Client: What are the two sequences?

Consultant: The target is N5-carboxyaminoimidazole ribonucleotide mutase, an enzyme of purine biosynthesis. Its sequence, as modelled, is: MVISMKSEKPLVGIIMGSDSDLPVMKEAARILEEFGVPYEITIISAHRTPERAYEYAKKAEERGIEVIIAGAGGAAHLPGIIASLTVLPVIGVPIKSKALNGLDSLLSIVQMPSGIPVATVAIDNAKNAALLALRILGIKYPEIKEKLRRYMKDMKRKVEEKAKRLEEMGWERYLSE
The binder is a 63-residue miniprotein, and its starting sequence is: DLDEFEEEIKEEYEEAMNIVKIIKKKEGGDNIRAYLLAEWIERTYKQILELIKKKREKEKKEQ

Here is the predicted structure of the unmutated complex.
């Protein structure tokens, strides 16, 4: 698969309520790029551009999108609004807010009424949102599933390497390097 | 400032209710989706207000 952010037909839509969310949400894009999965990333404010949010949700499936990752902070209704308007799986990323540190974001996303599901990850954990999107896609695409198996093996190796470094260096030197 | 933050949350709540109006307009006023979204938005707004109240009470105690 040739990676291009805007020229390939995306399988995953990454959306967020504000450009201030991009430092968090870019981590989902990085994971999808690592796996060679075509995606789009854009801003859709459910509060300021509600018609754009409506049309995005209604048109995503016919455009070839198979999973939507939606990030929002504060009164974070974007993921739930999108999920109410599409049959596609929606993964919600609650984003850390100023005064409530993202608990408000988390509640706004996880408290969806019965019948309108959102798969919610931890506050600011856009990486896990992308990994969950890849697991969903891996049901249909064996090459993605195999890349996920390798990813999990590599993660185990990296942890073992870090453990050896800590045991050899000690905690003070490990944190300073 | 918690007062400013609470006002921002209120504005976000009011704007979220605008999507309910759009759904009613495009899909009909007798729309279960619009009803469920309105209930969810209202419920989560109340939960956020309660968290803000608790944070104000905590900050008073720590003075």
């Amino acid at each position: 698969m040739v990676i291009s952010m805007k020229s390939e037909k995306p399988l995953v839509g990454i959306i967020m309520g504000s450009d201030s969310d991009l430092p968090v949400m870019k981590e989902a894009a990085r994971i999808l790029e690592e796996f060679g999965v075509p995606y789009e990333i854009t801003i859709i404010s459910a509060h300021r551009t509600p018609e754009r949010a409506y049309e995005y949700a209604k048109k995503a499936e016919e455009r070839g999108i198979e999973v939507i990752i939606a990030g929002a902070g504060g009164a974070a209704h974007l993921p739930g609004i999108i999920a109410s308007l599409t049959v596609l799986p929606v993964i919600g990323v609650p984003i850390k807010s100023k005064a409530l540190n993202g608990l408000d974001s988390l509640l706004s996303i996880v408290q969806m009424p019965s019948g309108i599901p959102v798969a919610t990850v931890a506050i600011d954990n856009a990486k896990n949102a992308a990994l969950l999107a890849l697991r969903i896609l891996g049901i249909k695409y064996p090459e993605i599933k195999e890349k996920l198996r390798r990813y999990m093996k590599d993660m185990k190796r990296k942890v073992e390497e870090k453990a050896k470094r800590l045991e050899e260096m000690g905690w003070e030197r490990y944190l300073s390097e | 400032d918690l007062d400013e933050f609470e006002e921002e949350i209120k504005e976000e709540y009011e704007e979220a209710m605008n999507i309910v109006k759009i759904i009613k307009k495009k899909e009909g006023g007798d729309n279960i989706r619009a009803y469920l979204l309105a209930e969810w938005i209202e419920r989560t707004y109340k939960q956020i207000l309660e968290l803000i109240k608790k944070k104000r009470e905590k900050e008073k105690k720590e003075q």

Client: Where does the binder sit, and how firm is the evidence?

Consultant: All of it is computed: the structures and the binding effects discussed here are predictions, and none has been measured. In the model, two binder helices lie across a site built from target helices and loops. Greasy target residues such as Ile81, Leu85, Leu100 and Ile116 are interspersed with His77, Tyr54 and charged residues, among them Glu55, Lys58, Lys98 and Asp104. Each trial changes the running best, which moves on only when a variant is predicted to bind better.

Client: Trial 1 is I23Y. The binder's Ile23, in helix 1, rests against the target's Tyr54 and Leu85. Is the mutation expected to increase the affinity of the binder for the target?

Consultant: No; a large decrease is predicted, so Ile23 stays. The model finds no dependable position for the new tyrosine. The likely reason is size: an aromatic ring is much bulkier than isoleucine and may not fit this space.

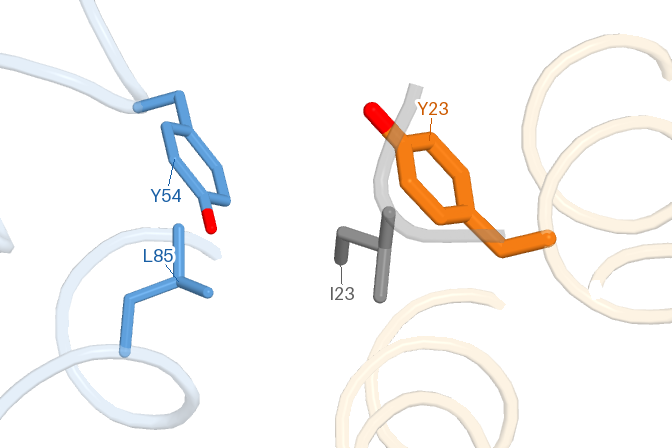
I23Y, with the old side chain in gray, the new one in orange and the target's Tyr54 and Leu85 in blue, the variant being laid onto the earlier design's pose. Dashes in these pictures mark polar contacts in a single prediction; the discussion ignores those that don't recur across predictions.

Client: Trial 2 is E15D. Glu15, also in helix 1, lies against the target's His47. Does the mutation raise, lower or preserve binding?

Consultant: It raises it, by prediction, and the running best now carries Asp15. The shorter acid touches Ala46 as well as His47, and it gains a hydrogen bond to His47. That bond probably helps, since the acidic group is kept and only its reach changes. Nearby, Ile9 now touches Ala75, while Glu12 loses its packing there.

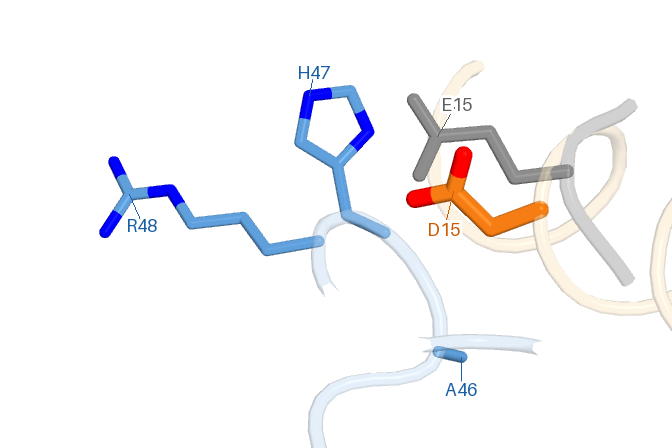
E15D beside the target's Ala46, His47 and Arg48.

Client: Trial 3 joins two mutations, D15T/E27L. Asp15 has the contacts just described. Glu27, further along helix 1, packs on the target's Tyr54, hydrogen-bonds to it and forms a salt bridge with Lys58. How does the pair affect affinity?

Consultant: Predicted affinity decreases, and both acids stay. Thr15 makes no lasting contact with the target, and Leu27 touches only Leu85. The loss probably reflects missing polar and charged partners, as neither new side chain carries a negative charge. The trial can't say which mutation costs more.

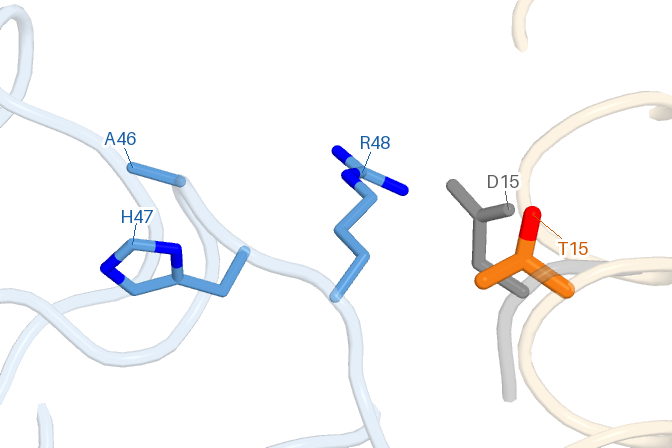
D15T beside the target's Ala46, His47 and Arg48.

Client: Trial 4 is I48V. Ile48, in helix 2, packs against the target's Ala75 and Asp104. Stronger binder, weaker binder or no change?

Consultant: Weaker binder, according to the predictions, so Ile48 remains. Val48 still meets Asp104 but no longer reaches Ala75. Valine is slightly smaller, which may be enough to leave that contact unfilled. Arg33 also loses its packing on Leu85.

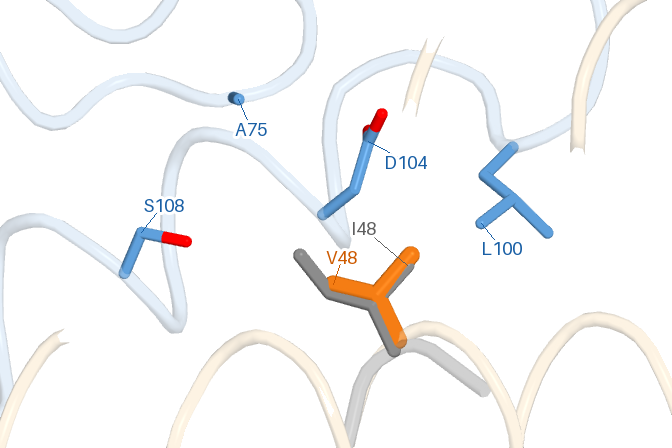
I48V beside the target's Ala75, Leu100, Asp104 and Ser108.

Client: Trial 5 is L36W/T44Q, both in helix 2. Leu36 packs on the target's Pro113 and Ile116; Thr44 hydrogen-bonds to His77 and packs on Ser108. Claim: this variant and the running best bind the target about equally. True or false?

Consultant: False; the variant is predicted to bind far worse, and neither mutation is kept. Trp36 only grazes Ser114, and Gln44 keeps Ser108 but loses the bond to His77. Arg43 also gives up its hydrogen bond to the backbone of Gln111. Both replacements are larger than the originals, which may disturb the fit, but the blame can't be divided between them.

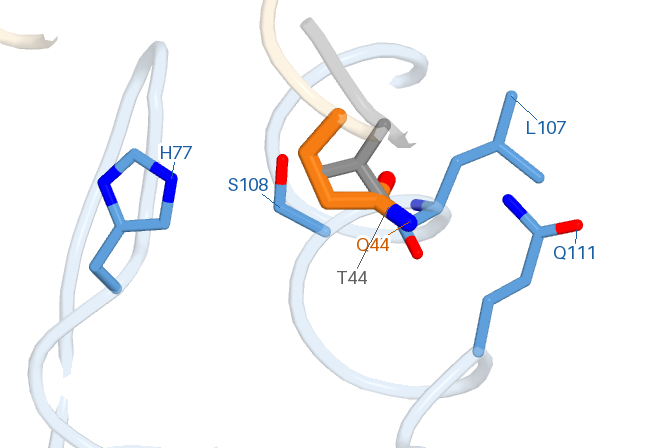
T44Q beside the target's His77, Leu107, Ser108 and Gln111.

Client: Trial 6 is I23H/K26R. Ile23 still touches Tyr54 and Leu85, and Lys26, one turn along helix 1, packs on Tyr54. Is an increase in affinity expected?

Consultant: No; the predicted change is a large decrease, and the running best is untouched. Neither new side chain settles into a trustworthy position. At 23, a polar histidine probably suits the greasy side of Leu85 poorly. Arginine keeps the positive charge at 26, but this trial doesn't reveal its separate effect.

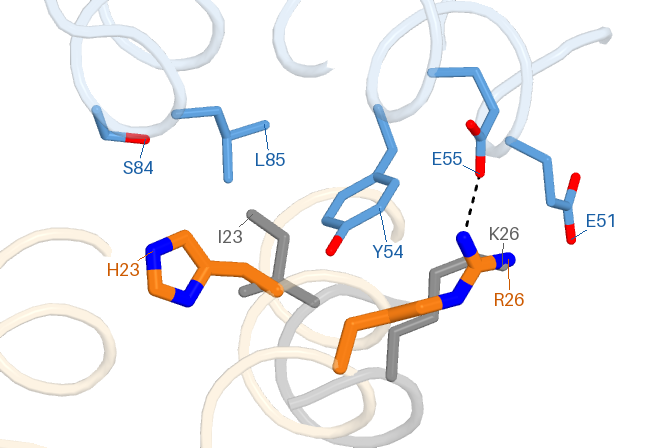
I23H/K26R beside the target's Glu51, Tyr54, Glu55, Ser84 and Leu85.

Client: Trial 7 is I52Q. Ile52, in helix 2, makes only slight contact with the target's Leu100. Does the swap raise, lower or preserve binding?

Consultant: The predictions say it lowers it, so Ile52 stays. Gln52 makes equally slight contact with Ala99 and Leu100. Elsewhere, Lys55 gains a hydrogen bond to the backbone of Ala99, while Ile9 loses its packing on Gly74 and Ala75. These mixed shifts don't clearly explain the result.

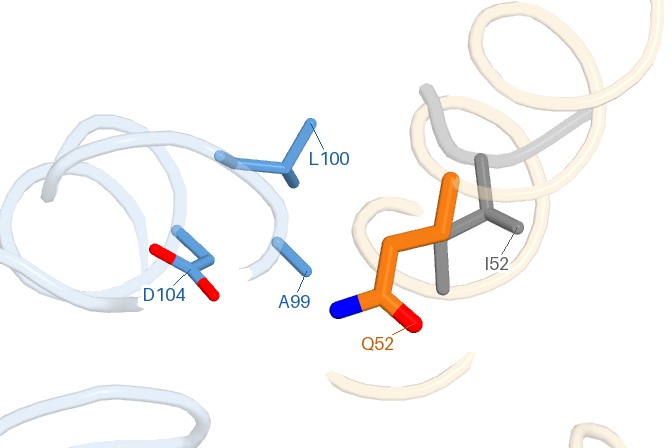
I52Q beside the target's Ala99, Leu100 and Asp104.

Client: Trial 8 is I23V, a smaller change at the position against Tyr54 and Leu85. What is its effect on affinity?

Consultant: Affinity decreases in the predictions, and Ile23 is retained. Val23 keeps Tyr54 but loses Leu85. Valine is a little shorter on the same kind of greasy side chain, so lost reach is the likely cause.

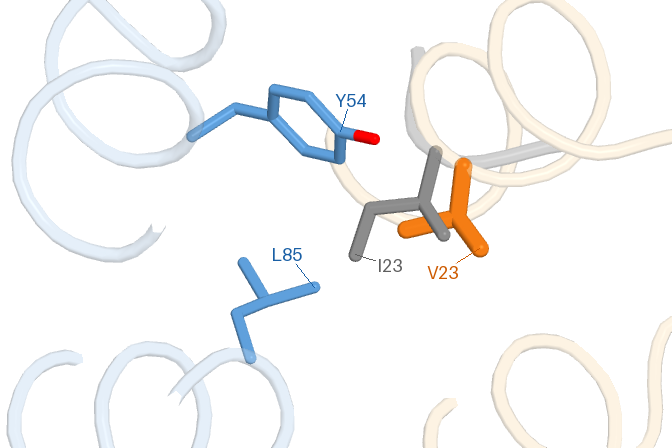
I23V beside the target's Tyr54 and Leu85.

Client: Trial 9 is A16Y. Ala16, in helix 1, packs its small side chain on the target's His77. Which bin: stronger, weaker or no change?

Consultant: Stronger binder, by prediction, and Tyr16 joins the running best. It covers Ala46, His77 and Leu78. A large aromatic ring offers far more surface than alanine's single methyl group, which probably accounts for the gain. Leu37 and Trp40 also come to touch Ile81, although Leu36 loses Ile116 and Ile9 loses Ala75.

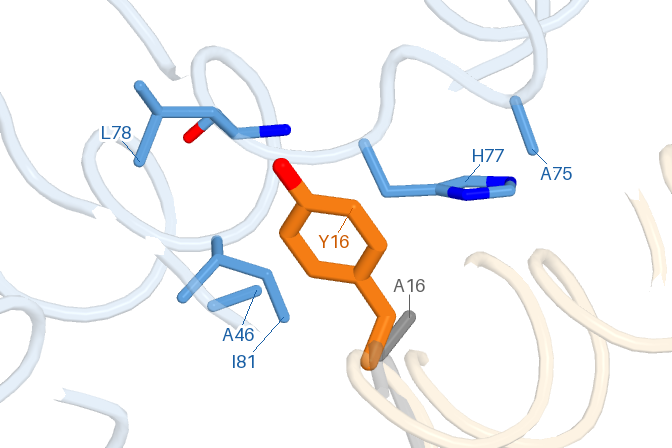
A16Y beside the target's Ala46, Ala75, His77, Leu78 and Ile81.

Client: Trial 10 is W40Y/I41T, in helix 2. Trp40 packs on the target's His77, Gly80, Ile81, Ser108, Met112 and Pro113, and hydrogen-bonds to the backbone of Ser108. Ile41 packs on His77. Does this pair bind about as well as the running best, true or false?

Consultant: False; it is predicted to bind worse, so Trp40 and Ile41 stay. Tyr40 keeps the backbone bond and adds Gln111, but loses Gly80 and Ile81. Thr41 still touches His77. Both new side chains are smaller, so reduced greasy cover is a fair inference, though the two effects aren't separated.

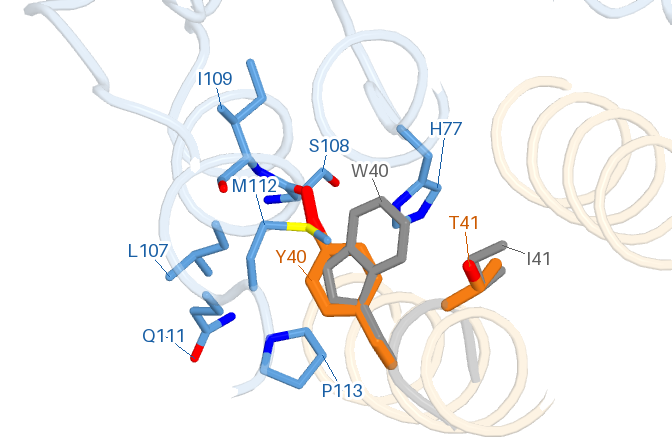
W40Y/I41T beside the target's His77, Leu107, Ser108, Ile109, Gln111, Met112 and Pro113.

Client: Trial 11 is F5Y/I19V, in helix 1. Phe5 packs on the target's Ser97, Ala99 and Leu100; Ile19 packs on Ala46, Pro50 and Ile81. Is the pair expected to increase affinity?

Consultant: Yes, an increase is predicted, and both mutations are carried forward. Tyr5 keeps Ala99 and Leu100 and adds hydrogen bonds to Ser97 and Asp104. Val19 keeps all three of its neighbors. The new tyrosine bonds are the most visible gain, but no variant tests either mutation alone, so the credit stays shared. Ile23 now touches Ile81, too, and Lys55 bonds to the backbone of Ala99.

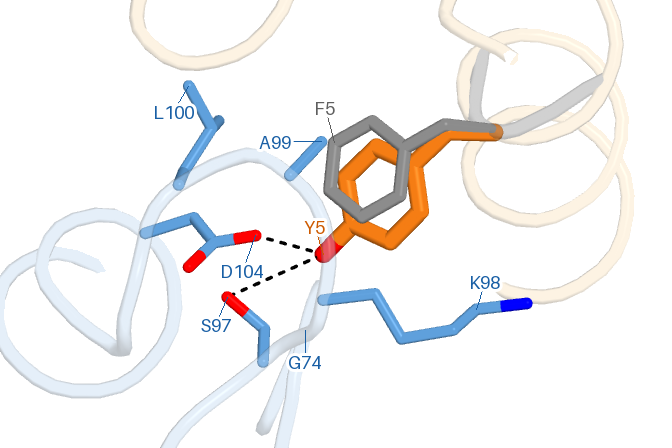
F5Y beside the target's Gly74, Ser97, Lys98, Ala99, Leu100 and Asp104.

Client: Trial 12 is K55L. Lys55, in helix 2, has that hydrogen bond to the backbone of the target's Ala99. Does the mutation raise, lower or preserve binding?

Consultant: It lowers it, the predictions indicate, and Lys55 remains. Leu55 makes only faint contact with Ala99 and Leu100. Leucine's side chain can't hydrogen-bond, so the lost bond is the probable cost.

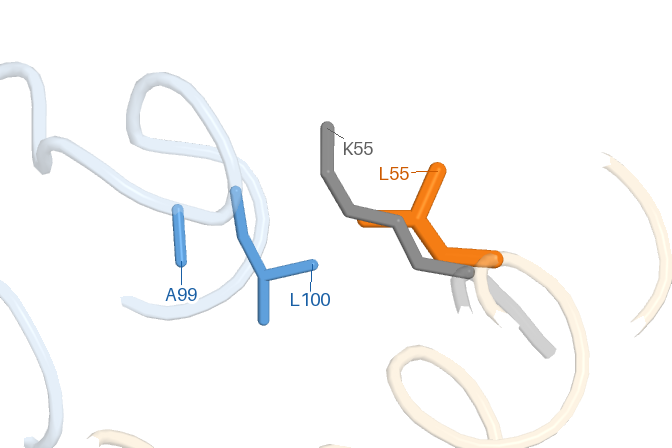
K55L beside the target's Ala99 and Leu100.

Client: Trial 13 is Y16G. Tyr16 now covers the target's Ala46, His77, Leu78 and Ile81. How does affinity respond?

Consultant: It decreases greatly, by prediction, and Tyr16 is kept. Gly16 has only traces of contact with His77 and Ile81. With no side chain, glycine can't replace the ring's cover, which likely explains much of the loss. Trp40 also loses its contact with Ile81.

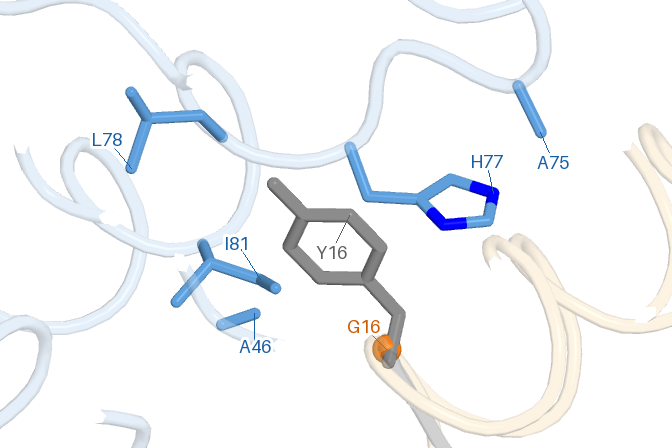
Y16G beside the target's Ala46, Ala75, His77, Leu78 and Ile81.

Client: Trial 14 is I41E. Ile41, in helix 2, packs on the target's His77. Stronger binder, weaker binder or no change?

Consultant: Weaker binder, by a large predicted margin, so Ile41 stays. Glu41 still packs on His77 and even hydrogen-bonds to it. That bond evidently doesn't compensate in the model; placing a charge where a greasy side chain sat is the likely penalty. Tyr16 also loses Ala46, and Ile23 loses Ile81.

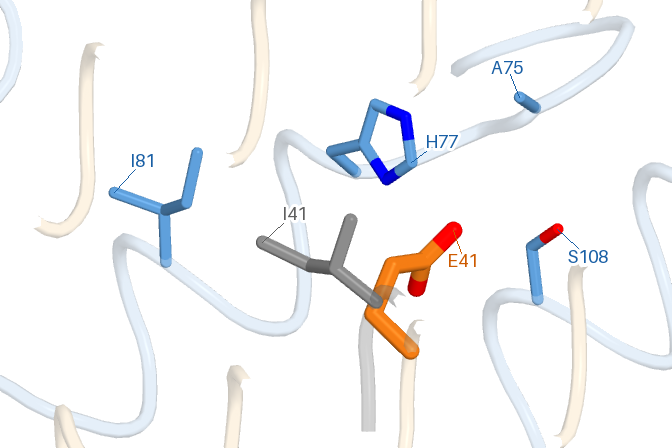
I41E beside the target's Ala75, His77, Ile81 and Ser108.

Client: Trial 15 is Y16V, at the position where tyrosine covers Ala46, His77, Leu78 and Ile81. Claim: the variant and the running best bind about equally. True or false?

Consultant: False; the variant is predicted to bind worse, and Tyr16 holds its place. Val16 touches His77 and Ile81 but not Ala46 or Leu78. It is greasy but much smaller than tyrosine, so it probably covers too little.

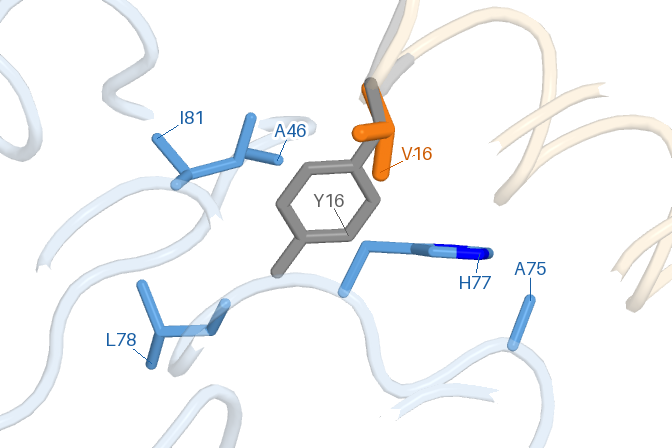
Y16V beside the target's Ala46, Ala75, His77, Leu78 and Ile81.

Client: Trial 16 is E12Q. Glu12, in helix 1, packs on the target's Ala75 and hydrogen-bonds to its backbone. Should affinity increase?

Consultant: No; no real change is predicted, and the running best keeps Glu12. Gln12 holds the same contacts and adds a hydrogen bond to the backbone of Gly73. Glutamine is neutral but can still hydrogen-bond, which suggests the negative charge matters little here.

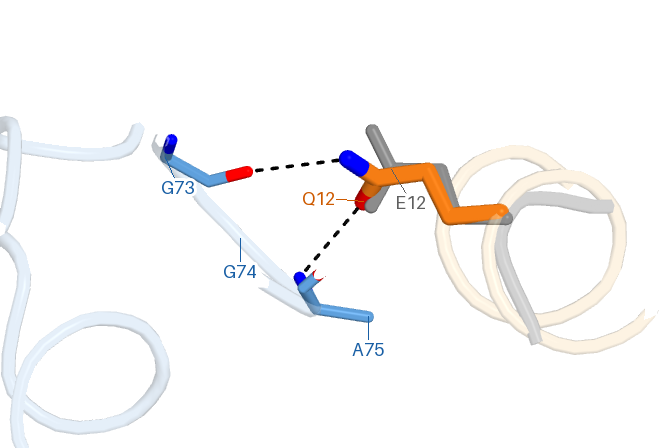
E12Q beside the target's Gly73, Gly74 and Ala75.

Client: Trial 17 is R43K. Arg43, in helix 2, hydrogen-bonds to the backbone of the target's Gln111. Is binding raised, lowered or preserved?

Consultant: Lowered, according to the predictions, so Arg43 stays. Lys43 finds no stable partner on the target, and Thr44 loses its hydrogen bond to His77. Both residues are positively charged, so charge alone seems insufficient; the lost bonds are the likelier cause.

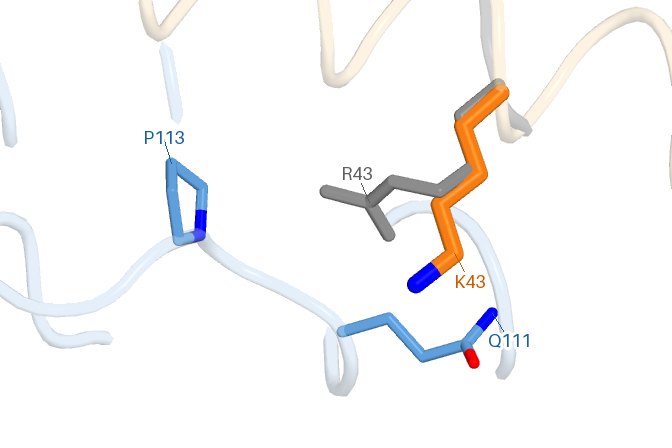
R43K beside the target's Gln111 and Pro113.

Client: Trial 18 is Y16H/T44F. Tyr16 has its four-residue cover, and Thr44 packs on the target's Ser108 and hydrogen-bonds to His77. What happens to affinity?

Consultant: A large decrease is predicted, and neither mutation is adopted. His16 touches only His47 and His77. Phe44 packs on Ala75, His77, Leu107 and Ser108 but can't replace the threonine's hydrogen bond. The smaller ring at 16 probably contributes, though the pair leaves the shares unknown.

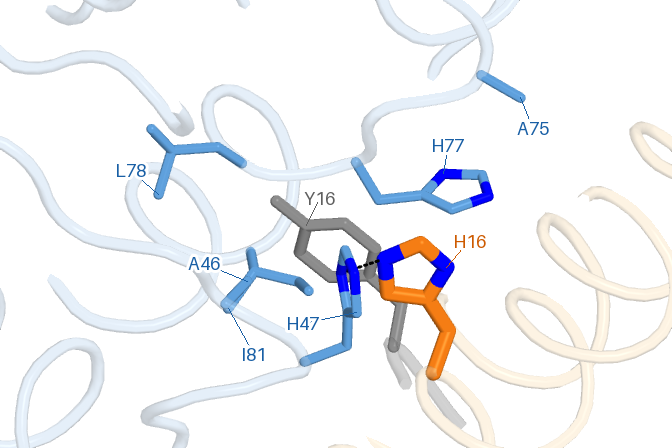
Y16H beside the target's Ala46, His47, Ala75, His77, Leu78 and Ile81.

Client: Trial 19 is I23F. Ile23 now packs on the target's Ile81 and Leu85. Which bin does this one belong in?

Consultant: Weaker binder, by prediction, so Ile23 stays. Phe23 actually touches more of the target: Pro50, Tyr54, Ile81 and Leu85. Arg33 loses its packing on Leu85, but the contacts as a whole don't explain the drop. The ring's extra bulk may carry a cost they don't show.

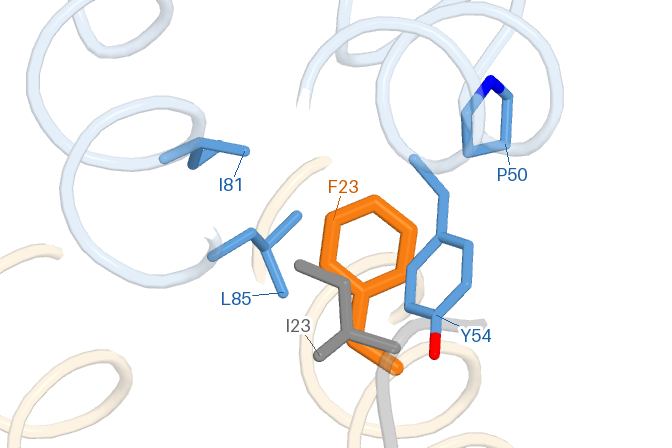
I23F beside the target's Pro50, Tyr54, Ile81 and Leu85.

Client: Which design is the overall best?

Consultant: The one from trial 11, carrying F5Y, E15D, A16Y and I19V. It is predicted to bind far better than the start, and its modelled interface is confident. Its sequence is: DLDEYEEEIKEEYEDYMNVVKIIKKKEGGDNIRAYLLAEWIERTYKQILELIKKKREKEKKEQ

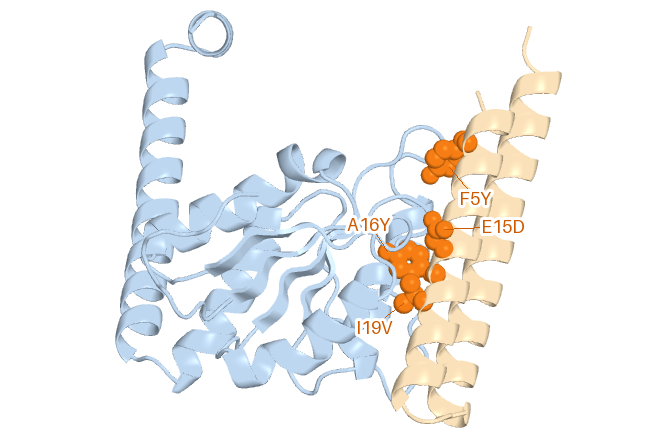
The whole final complex, with the target in pale blue, the binder in pale orange and the side chains that differ from the start as orange spheres.

Client: What, then, does this target want from a binder?

Consultant: The predictions favor a greasy core with well-placed polar contacts around it. At 16, facing His77 and Ile81, they favor a large aromatic side chain: tyrosine beats alanine, and glycine and valine both lose. Histidine loses too, though only alongside T44F. At 23, near Ile81 and Leu85, isoleucine is best of all those tried. Valine, phenylalanine and tyrosine each fall short alone, as does histidine paired with K26R, so both trimming and bulk are best avoided.

In helix 2, Ile48 should keep its full size, and Ile41 should stay greasy, with acid there especially costly. Trp40 and Leu36 look worth keeping, but their replacements were tested only in pairs.

Client: And the polar positions?

Consultant: Around the edge, the kind of polar group matters. Aspartate at 15 suits His47 better than glutamate. Arg43 and Lys55 both reach target backbone, and lysine at 43 or leucine at 55 is predicted to weaken binding. Position 12 accepts glutamate or glutamine. Tyrosine at 5 looks favorable beside Ser97 and Asp104, though it shares its credit with I19V. Glu27 and Thr44 probably deserve to stay, with the same caution about paired mutations. Finally, Ile52 barely meets the target, yet glutamine there is predicted to hurt, so a residue with little contact isn't automatically free to change.